The binder covered a largely helical face of the target, an HTH arsR-type domain-containing protein from Kiloniella. This surface brought together helices from near both ends of the chain and their adjoining loops, mixing hydrophobic side chains with polar and charged ones. All structures and binding outcomes here were computed, and none was measured in an experiment.

Target sequence: MSNIFKTLGDEGRLRLCLCCFQNPCSVSELSEATGQSQSLTSHNLRHLRDARILVSKKVGRQVHYELADDHIRHVIADMAHHVLEVHD

The starting binder was a 121-residue nanobody (VHH): QVQLVESGGGLVQAGGSLRLSCAASGYTDSIFAMGWFRQAPGKEREGVAAMFLHSGLTLYADSVKGRFTISRDKGKNTVYLQMDSLKPEDTATYYCAALDGGSPSLKFDQWGQGTQVTVSS

Backbone model:
Amino acid sequence: MSNIFKTLGDEGRLRLCLCCFQNPCSVSELSEATGQSQSLTSHNLRHLRDARILVSKKVGRQVHYELADDHIRHVIADMAHHVLEVHD
Amino acid sequence: QVQLVESGGGLVQAGGSLRLSCAASGYTDSIFAMGWFRQAPGKEREGVAAMFLHSGLTLYADSVKGRFTISRDKGKNTVYLQMDSLKPEDTATYYCAALDGGSPSLKFDQWGQGTQVTVSS
């Protein structure tokens, strides 16, 4: 459990998860959407996959990433909802 | 430098509807999310709804879920808040806000001037 939260405690990795919220995304799409380099994006995606926050799958000739399951989705959504309500 | 301009506020009877608009201009390419906040007199500002522009993920405060809908024009930097079944407790100044992609945290740090919504009983 703590490893998941440590992995999510990085701004760049959290932005990648938010981009993948509804649809699988390629490395190029995620790099473009977040403004991270492709190498940094791939590095962060590996960390997220190793923590089982994201899963990879092939879509045609490319690898795409998506949220691992609805539990991960609910955790991220609930924290985003909490931050929205508790605005300073 | 992003400028956010709200419109669509006004006076409406309880049970009525209003649609707010927020147009973003300037350096809009870095906007990661847009949202709506409100502040009633003597109360703290609270989040109402937000949309993450890349994924289309939407979030709502519990107090407005099922009554309010956030949406956007495809390919444009305009978001809307459709407010249905309005209640007197929805009376507030409504602010559009943006979350910059370069921000060191996931925090809304760009704000509009606000538009008044008054719901009479």

Numbering ran sequentially along each chain, with no antibody scheme. Each candidate carried one swap in the binder and was compared with the baseline, meaning the best design up to that point.

F32Y, in CDR1, was predicted to be damaging. The original phenylalanine lay against the target's R15, L18 and C19, whereas the tyrosine variant could not be placed with confidence. Tyrosine keeps the ring but adds a hydroxyl, which may have lacked room or a hydrogen-bonding partner there.

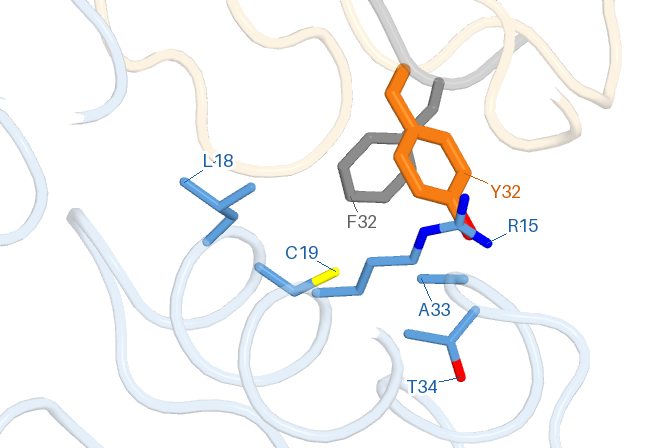
F32Y is shown with the old side chain in gray, the new one in orange and target residues, including R15, L18 and C19, in blue. These views use one predicted model apiece and draw its polar contacts as dashes; some don't hold up in repeat predictions, and the text doesn't count them.

H54L came out behind in the prediction. This CDR2 histidine had rested on the target's A33, and with leucine the binding arrangement became uncertain. A greasier side chain might seem a natural partner for alanine, but the flat shape or polarity of histidine perhaps mattered more.

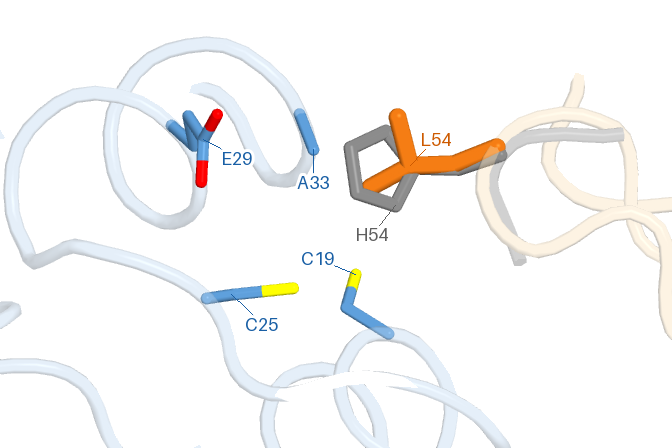
H54L is shown beside target residues C19, C25, E29 and A33.

In CDR3, L99Y was predicted to weaken binding. The leucine had only grazed the target's R15, and the tyrosine version gave no reliable complex. With so little contact to lose, the result was hard to explain, though a bulky ring could have crowded the loop.

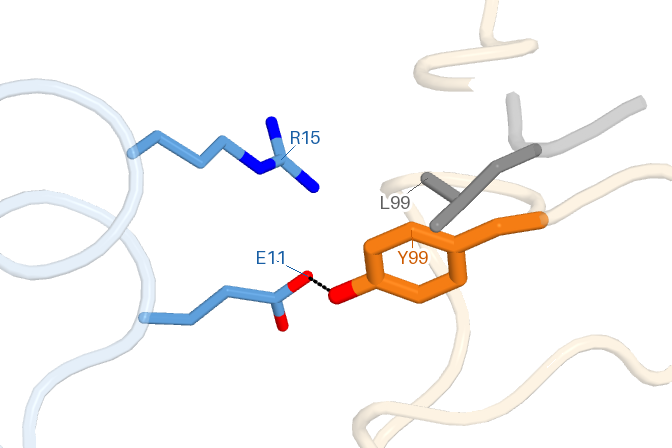
L99Y is shown with target residues E11 and R15.

The prediction put L106N, also in CDR3, behind the baseline. The leucine had nestled against the target's E11, L14, R15 and L18, and no dependable placement emerged with asparagine. Even charged residues have nonpolar stretches in their side chains, and a polar amide was probably a poor cover for these and the two target leucines.

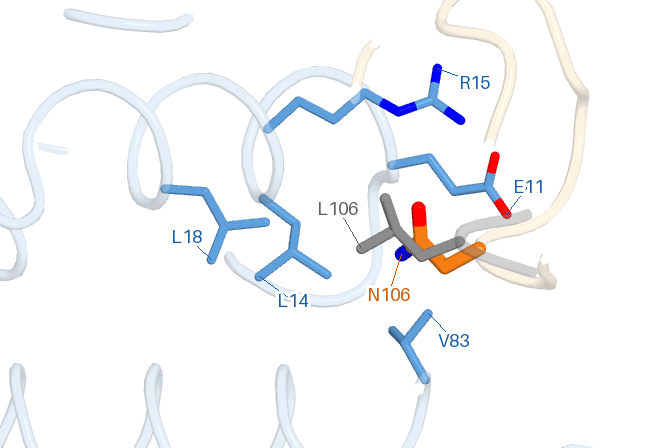
L106N is shown among target residues E11, L14, R15, L18 and V83.

F32I was predicted to be damaging. Isoleucine kept this CDR1 position hydrophobic, but the model no longer settled on a binding mode to replace the ring's contacts with target R15, L18 and C19. Taken with the tyrosine result, this suggested that the site suited a flat, wholly nonpolar ring.

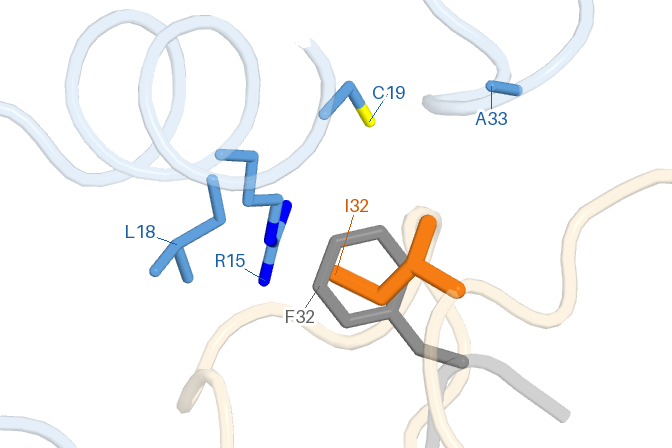
F32I is shown against target residues R15, L18, C19 and A33.

Over in CDR2, L57I came out behind in the prediction. The leucine had leaned on the target's F21, while its isomer left the complex poorly defined. Isoleucine branches closer to the backbone, which may have put its bulk in the wrong place to meet that ring.

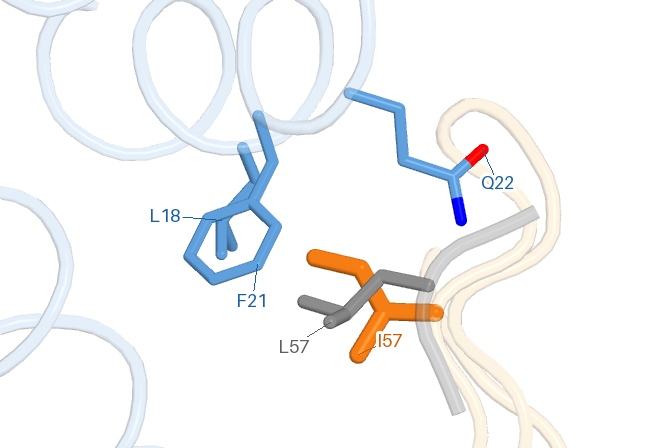
L57I is shown near target residues L18, F21 and Q22.

L57K was predicted to weaken binding as well. It exchanged the leucine touching target F21 for a flexible, positively charged chain, and the binder's position became unclear. Lysine can interact with aromatic rings, but moving its charge out of water is costly, and that cost may have dominated.

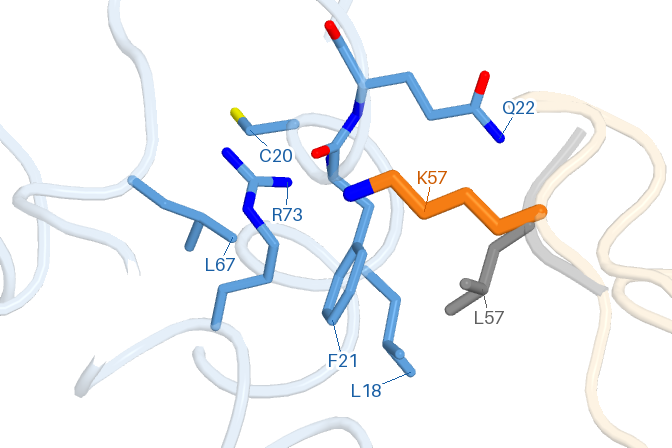
L57K, laid onto the earlier design's pose, is shown with target residues including L18, F21, Q22 and R73.

With L57S, the candidate trailed the baseline in the prediction. No trustworthy arrangement was found for it. Serine is short and polar, so it presumably could not supply the nonpolar surface that leucine had presented to the target's F21.

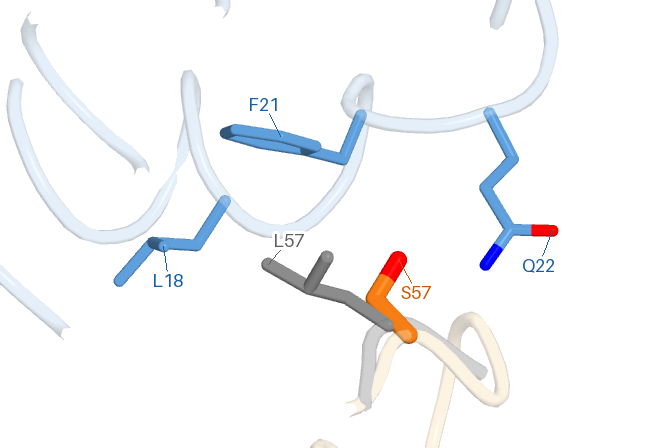
L57S is overlaid on the earlier design's pose, next to target residues L18, F21 and Q22.

F108Q, in CDR3, was predicted to be damaging. The phenylalanine had made no consistent contact with the target, yet the glutamine variant could not be positioned reliably. The contacts did not explain this, although the ring may have been supporting the binder's own loop.

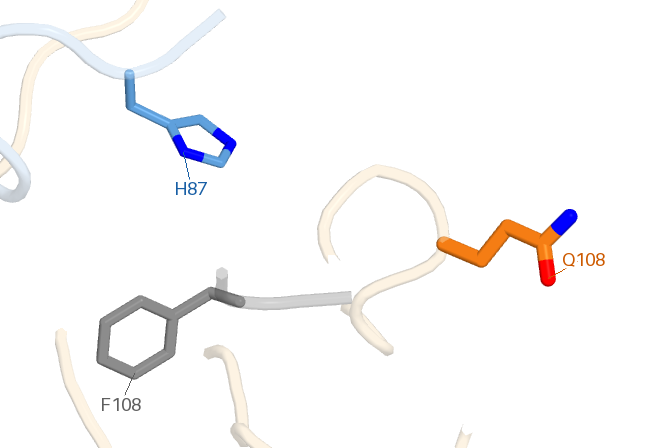
F108Q is superimposed on the earlier design's pose, with target residue H87.

L106Y came out behind in the prediction. Leucine's fit against target E11, L14, R15 and L18 gave way to an uncertain complex. Since both a small amide and a large aromatic had fared worse here, this CDR3 position seemed to need moderate size as well as nonpolar character.

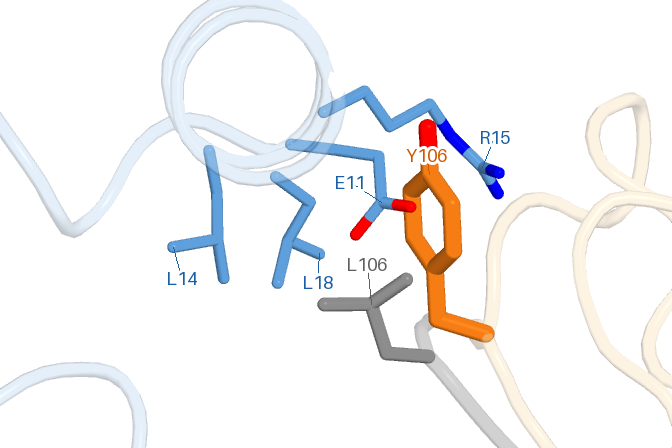
L106Y, placed on the earlier design's pose, is shown with target residues E11, L14, R15 and L18.

The CDR2 swap L59W was predicted to weaken binding. Leucine had sat against A80 and H81 on the target's C-terminal helix, and tryptophan yielded no convincing placement. Its double ring may simply have been too large for a spot so close to the helix.

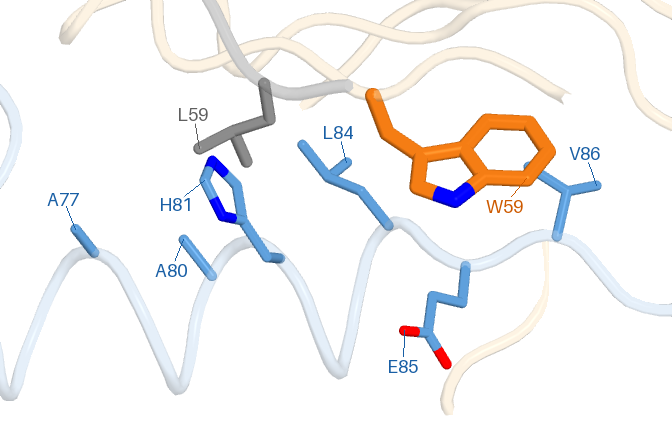
L59W is shown alongside target residues including A77, A80, H81 and L84.

For L57T, the predicted effect was damaging. The binding mode was unresolved once threonine replaced the leucine on target F21. Being short, partly polar and branched near the backbone, threonine plausibly shared the drawbacks of both serine and isoleucine.

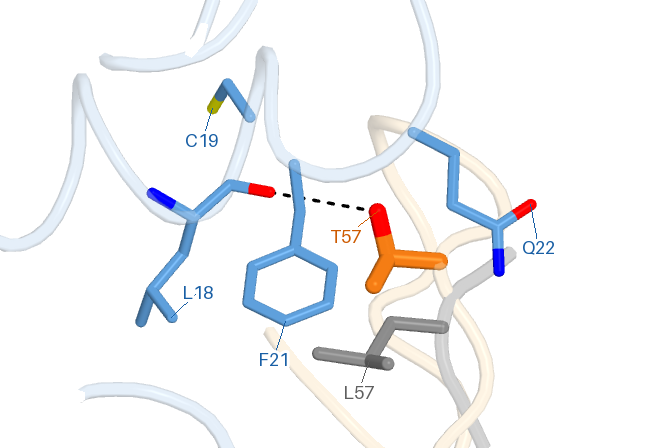
L57T is shown with target residues L18, C19, F21 and Q22.

L57F came out far ahead in the prediction and became the new baseline. Where leucine had reached only the target's F21, phenylalanine also touched L18 and A77, bridging the two ends of the target chain. Elsewhere, the binder's D62 gained a hydrogen bond to target H81, and the backbone of binder S105 gained one to target R15.

The likely explanation was that a broad, nonpolar ring filled a space that leucine only partly occupied. That also fitted the isoleucine, lysine, serine and threonine results, since none of those offered such a surface. A run of poor swaps had therefore not meant that the original residue was the best available.

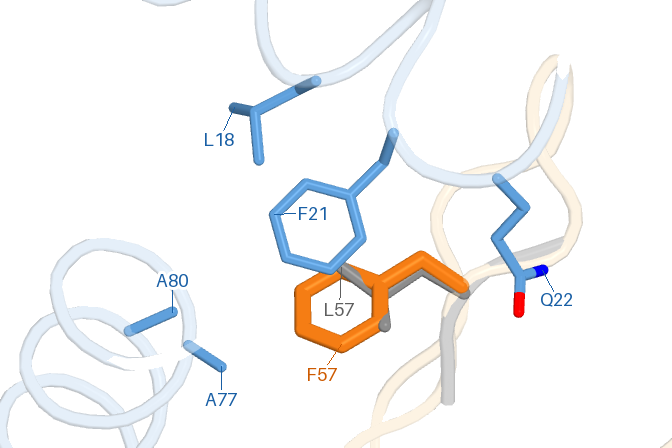
L57F is shown among target residues L18, F21, Q22, A77 and A80.

G101I, made in CDR3 on top of L57F, was predicted to be advantageous and was carried forward. In that baseline, the glycine only brushed the target's R15. Isoleucine formed a backbone hydrogen bond to R15 and laid its side chain against target T34.

There were losses too: binder S105 gave up its backbone hydrogen bond to R15, and binder L106 lost both a backbone hydrogen bond to target E11 and its contact with target L18. The added packing, perhaps helped by a stiffer loop, apparently outweighed them.

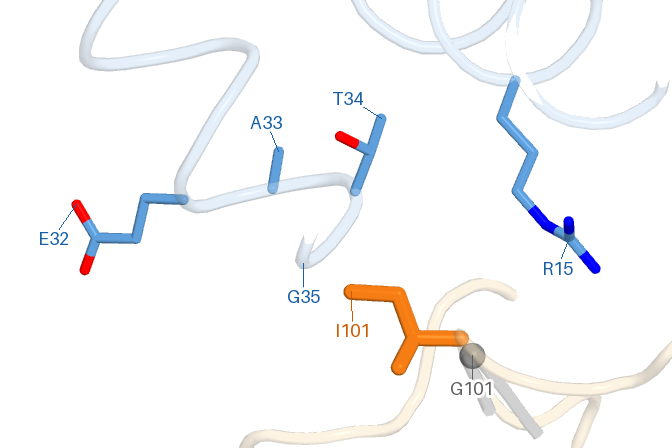
G101I is shown near target residues R15, E32, A33, T34 and G35.

On the L57F/G101I baseline, S55N was predicted to weaken binding sharply. This CDR2 serine had hydrogen-bonded to the backbone of target L18, touched C19 and used its own backbone to bond with Q22. The asparagine variant had no well-supported placement. Asparagine can form hydrogen bonds too, but its longer side chain probably could not meet the same backbone atom without pushing the loop away.

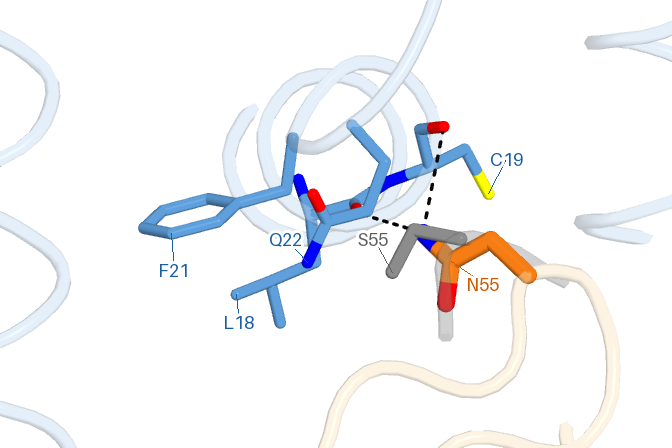
S55N is shown beside target residues L18, C19, F21 and Q22.

S103G, in CDR3, fell far behind in the prediction. The serine had contributed a backbone hydrogen bond to target R15, and with glycine the complex could not be modelled confidently. Glycine has the atoms needed for that bond, so the contact alone did not account for the result. Extra flexibility may have made the loop less likely to hold the required shape.

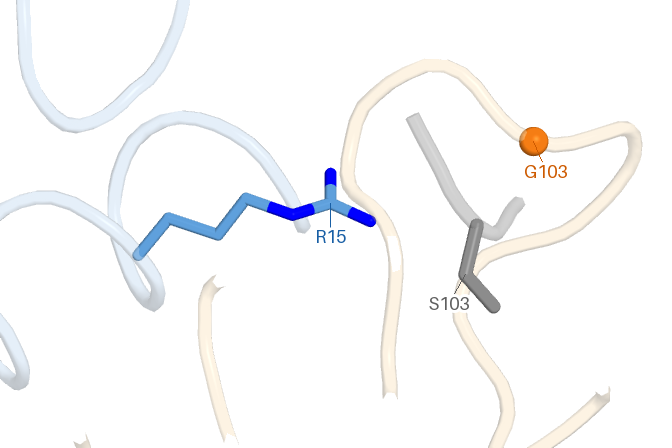
S103G, laid over the earlier design's pose, is shown with target residue R15.

The reversion F57L was predicted to be severely damaging. Back as leucine, this CDR2 residue kept its contact with target F21 but lost L18 and A77. This mirrored the earlier gain and indicated that the ring still mattered with I101 in the binder.

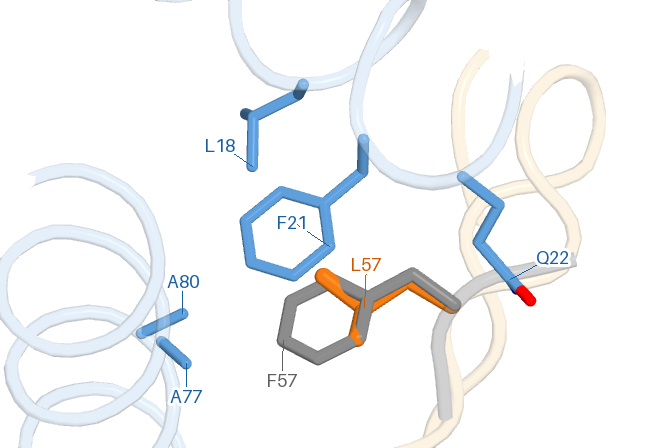
F57L is shown among target residues L18, F21, Q22, A77 and A80.

A50P, in CDR2, came out a long way behind in the prediction. The alanine had made only glancing contact with target L84, and proline left the binding arrangement in doubt. Proline lacks a backbone NH and restricts backbone angles, so a distortion of the binder's own strand seemed likelier than the loss of so small a contact.

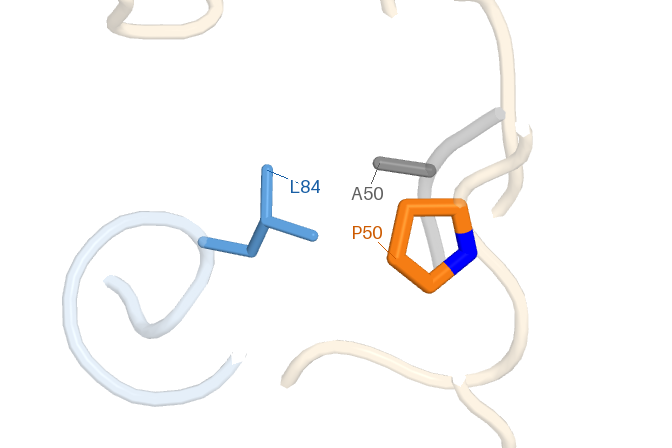
A50P is shown next to target residue L84.

L99N was predicted to strengthen binding and was kept. In the baseline, this CDR3 leucine had no stable contact with the target, whereas asparagine hydrogen-bonded to target R15. The backbones of binder D100 and S105 also gained hydrogen bonds to R15, although I101 lost its own, and binder F52 picked up target V83. The binder's D62 lost a backbone hydrogen bond to target E85 but also escaped a close approach to that residue's like charge.

A compact amide seemed better able to accept a hydrogen bond from the arginine than either nonpolar leucine or bulky tyrosine. Tyrosine had been tried only on the starting design, however, so that comparison was indirect.

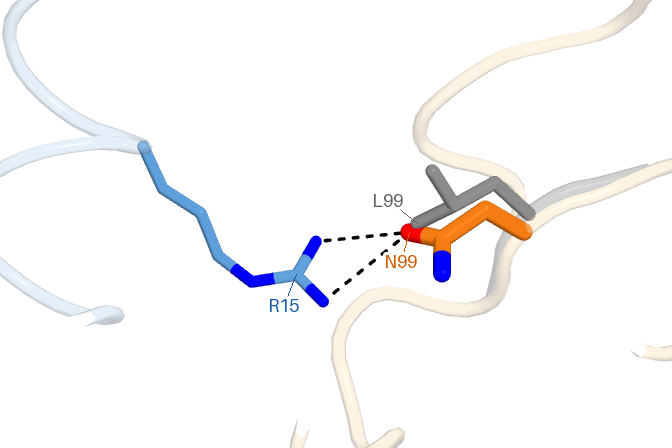
L99N is shown with target residue R15.

The best design overall was L57F/L99N/G101I, which came out far ahead of the starting nanobody in the prediction and had a confidently modelled interface.

Final sequence: QVQLVESGGGLVQAGGSLRLSCAASGYTDSIFAMGWFRQAPGKEREGVAAMFLHSGFTLYADSVKGRFTISRDKGKNTVYLQMDSLKPEDTATYYCAANDIGSPSLKFDQWGQGTQVTVSS

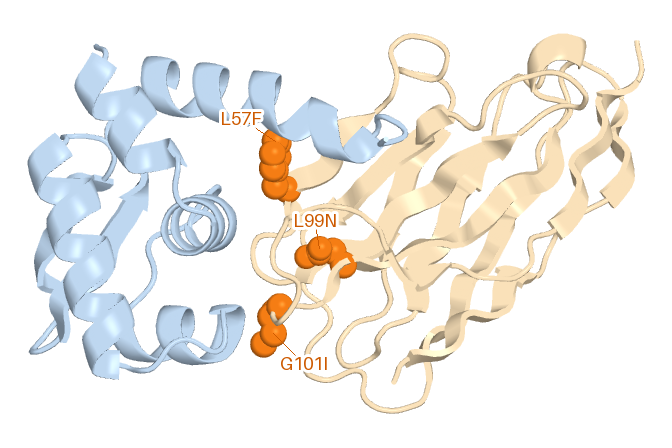
The whole final complex is shown with the target in pale blue, the binder in pale orange and the side chains changed by L57F/L99N/G101I as orange spheres.

Taken together, the predictions favored well-fitted nonpolar cover around the target's L18. On the binder, that meant phenylalanine at 57 to span target L18, F21 and A77, phenylalanine at 32 against target R15, L18 and C19, and leucine at 106 against target L14, R15 and L18. Along the target's C-terminal helix, binder L59 covered A80 and H81, while binder F52, F108 and F37 met V83 or L84, though F52 and F37 were never varied.

For polar contacts, the predictions favored surrounding the target's R15 with CDR3, using a small amide at binder position 99 and the backbones of D100, S103 and S105, with isoleucine at 101 reaching target T34. In CDR2, they preferred serine at 55, bonded to the target's backbone, and histidine at 54 beside target A33.

The changes they disfavored in the binder were the non-aromatic residues tried at 57, tyrosine or isoleucine at 32, larger rings at 59, 99 and 106, and polar amides at 106 and 108. Leucine at 54, asparagine at 55, proline at 50 and glycine at 103 also looked best avoided. Shape appeared to matter as much as chemical class on this surface, since even conservative swaps were predicted to weaken binding.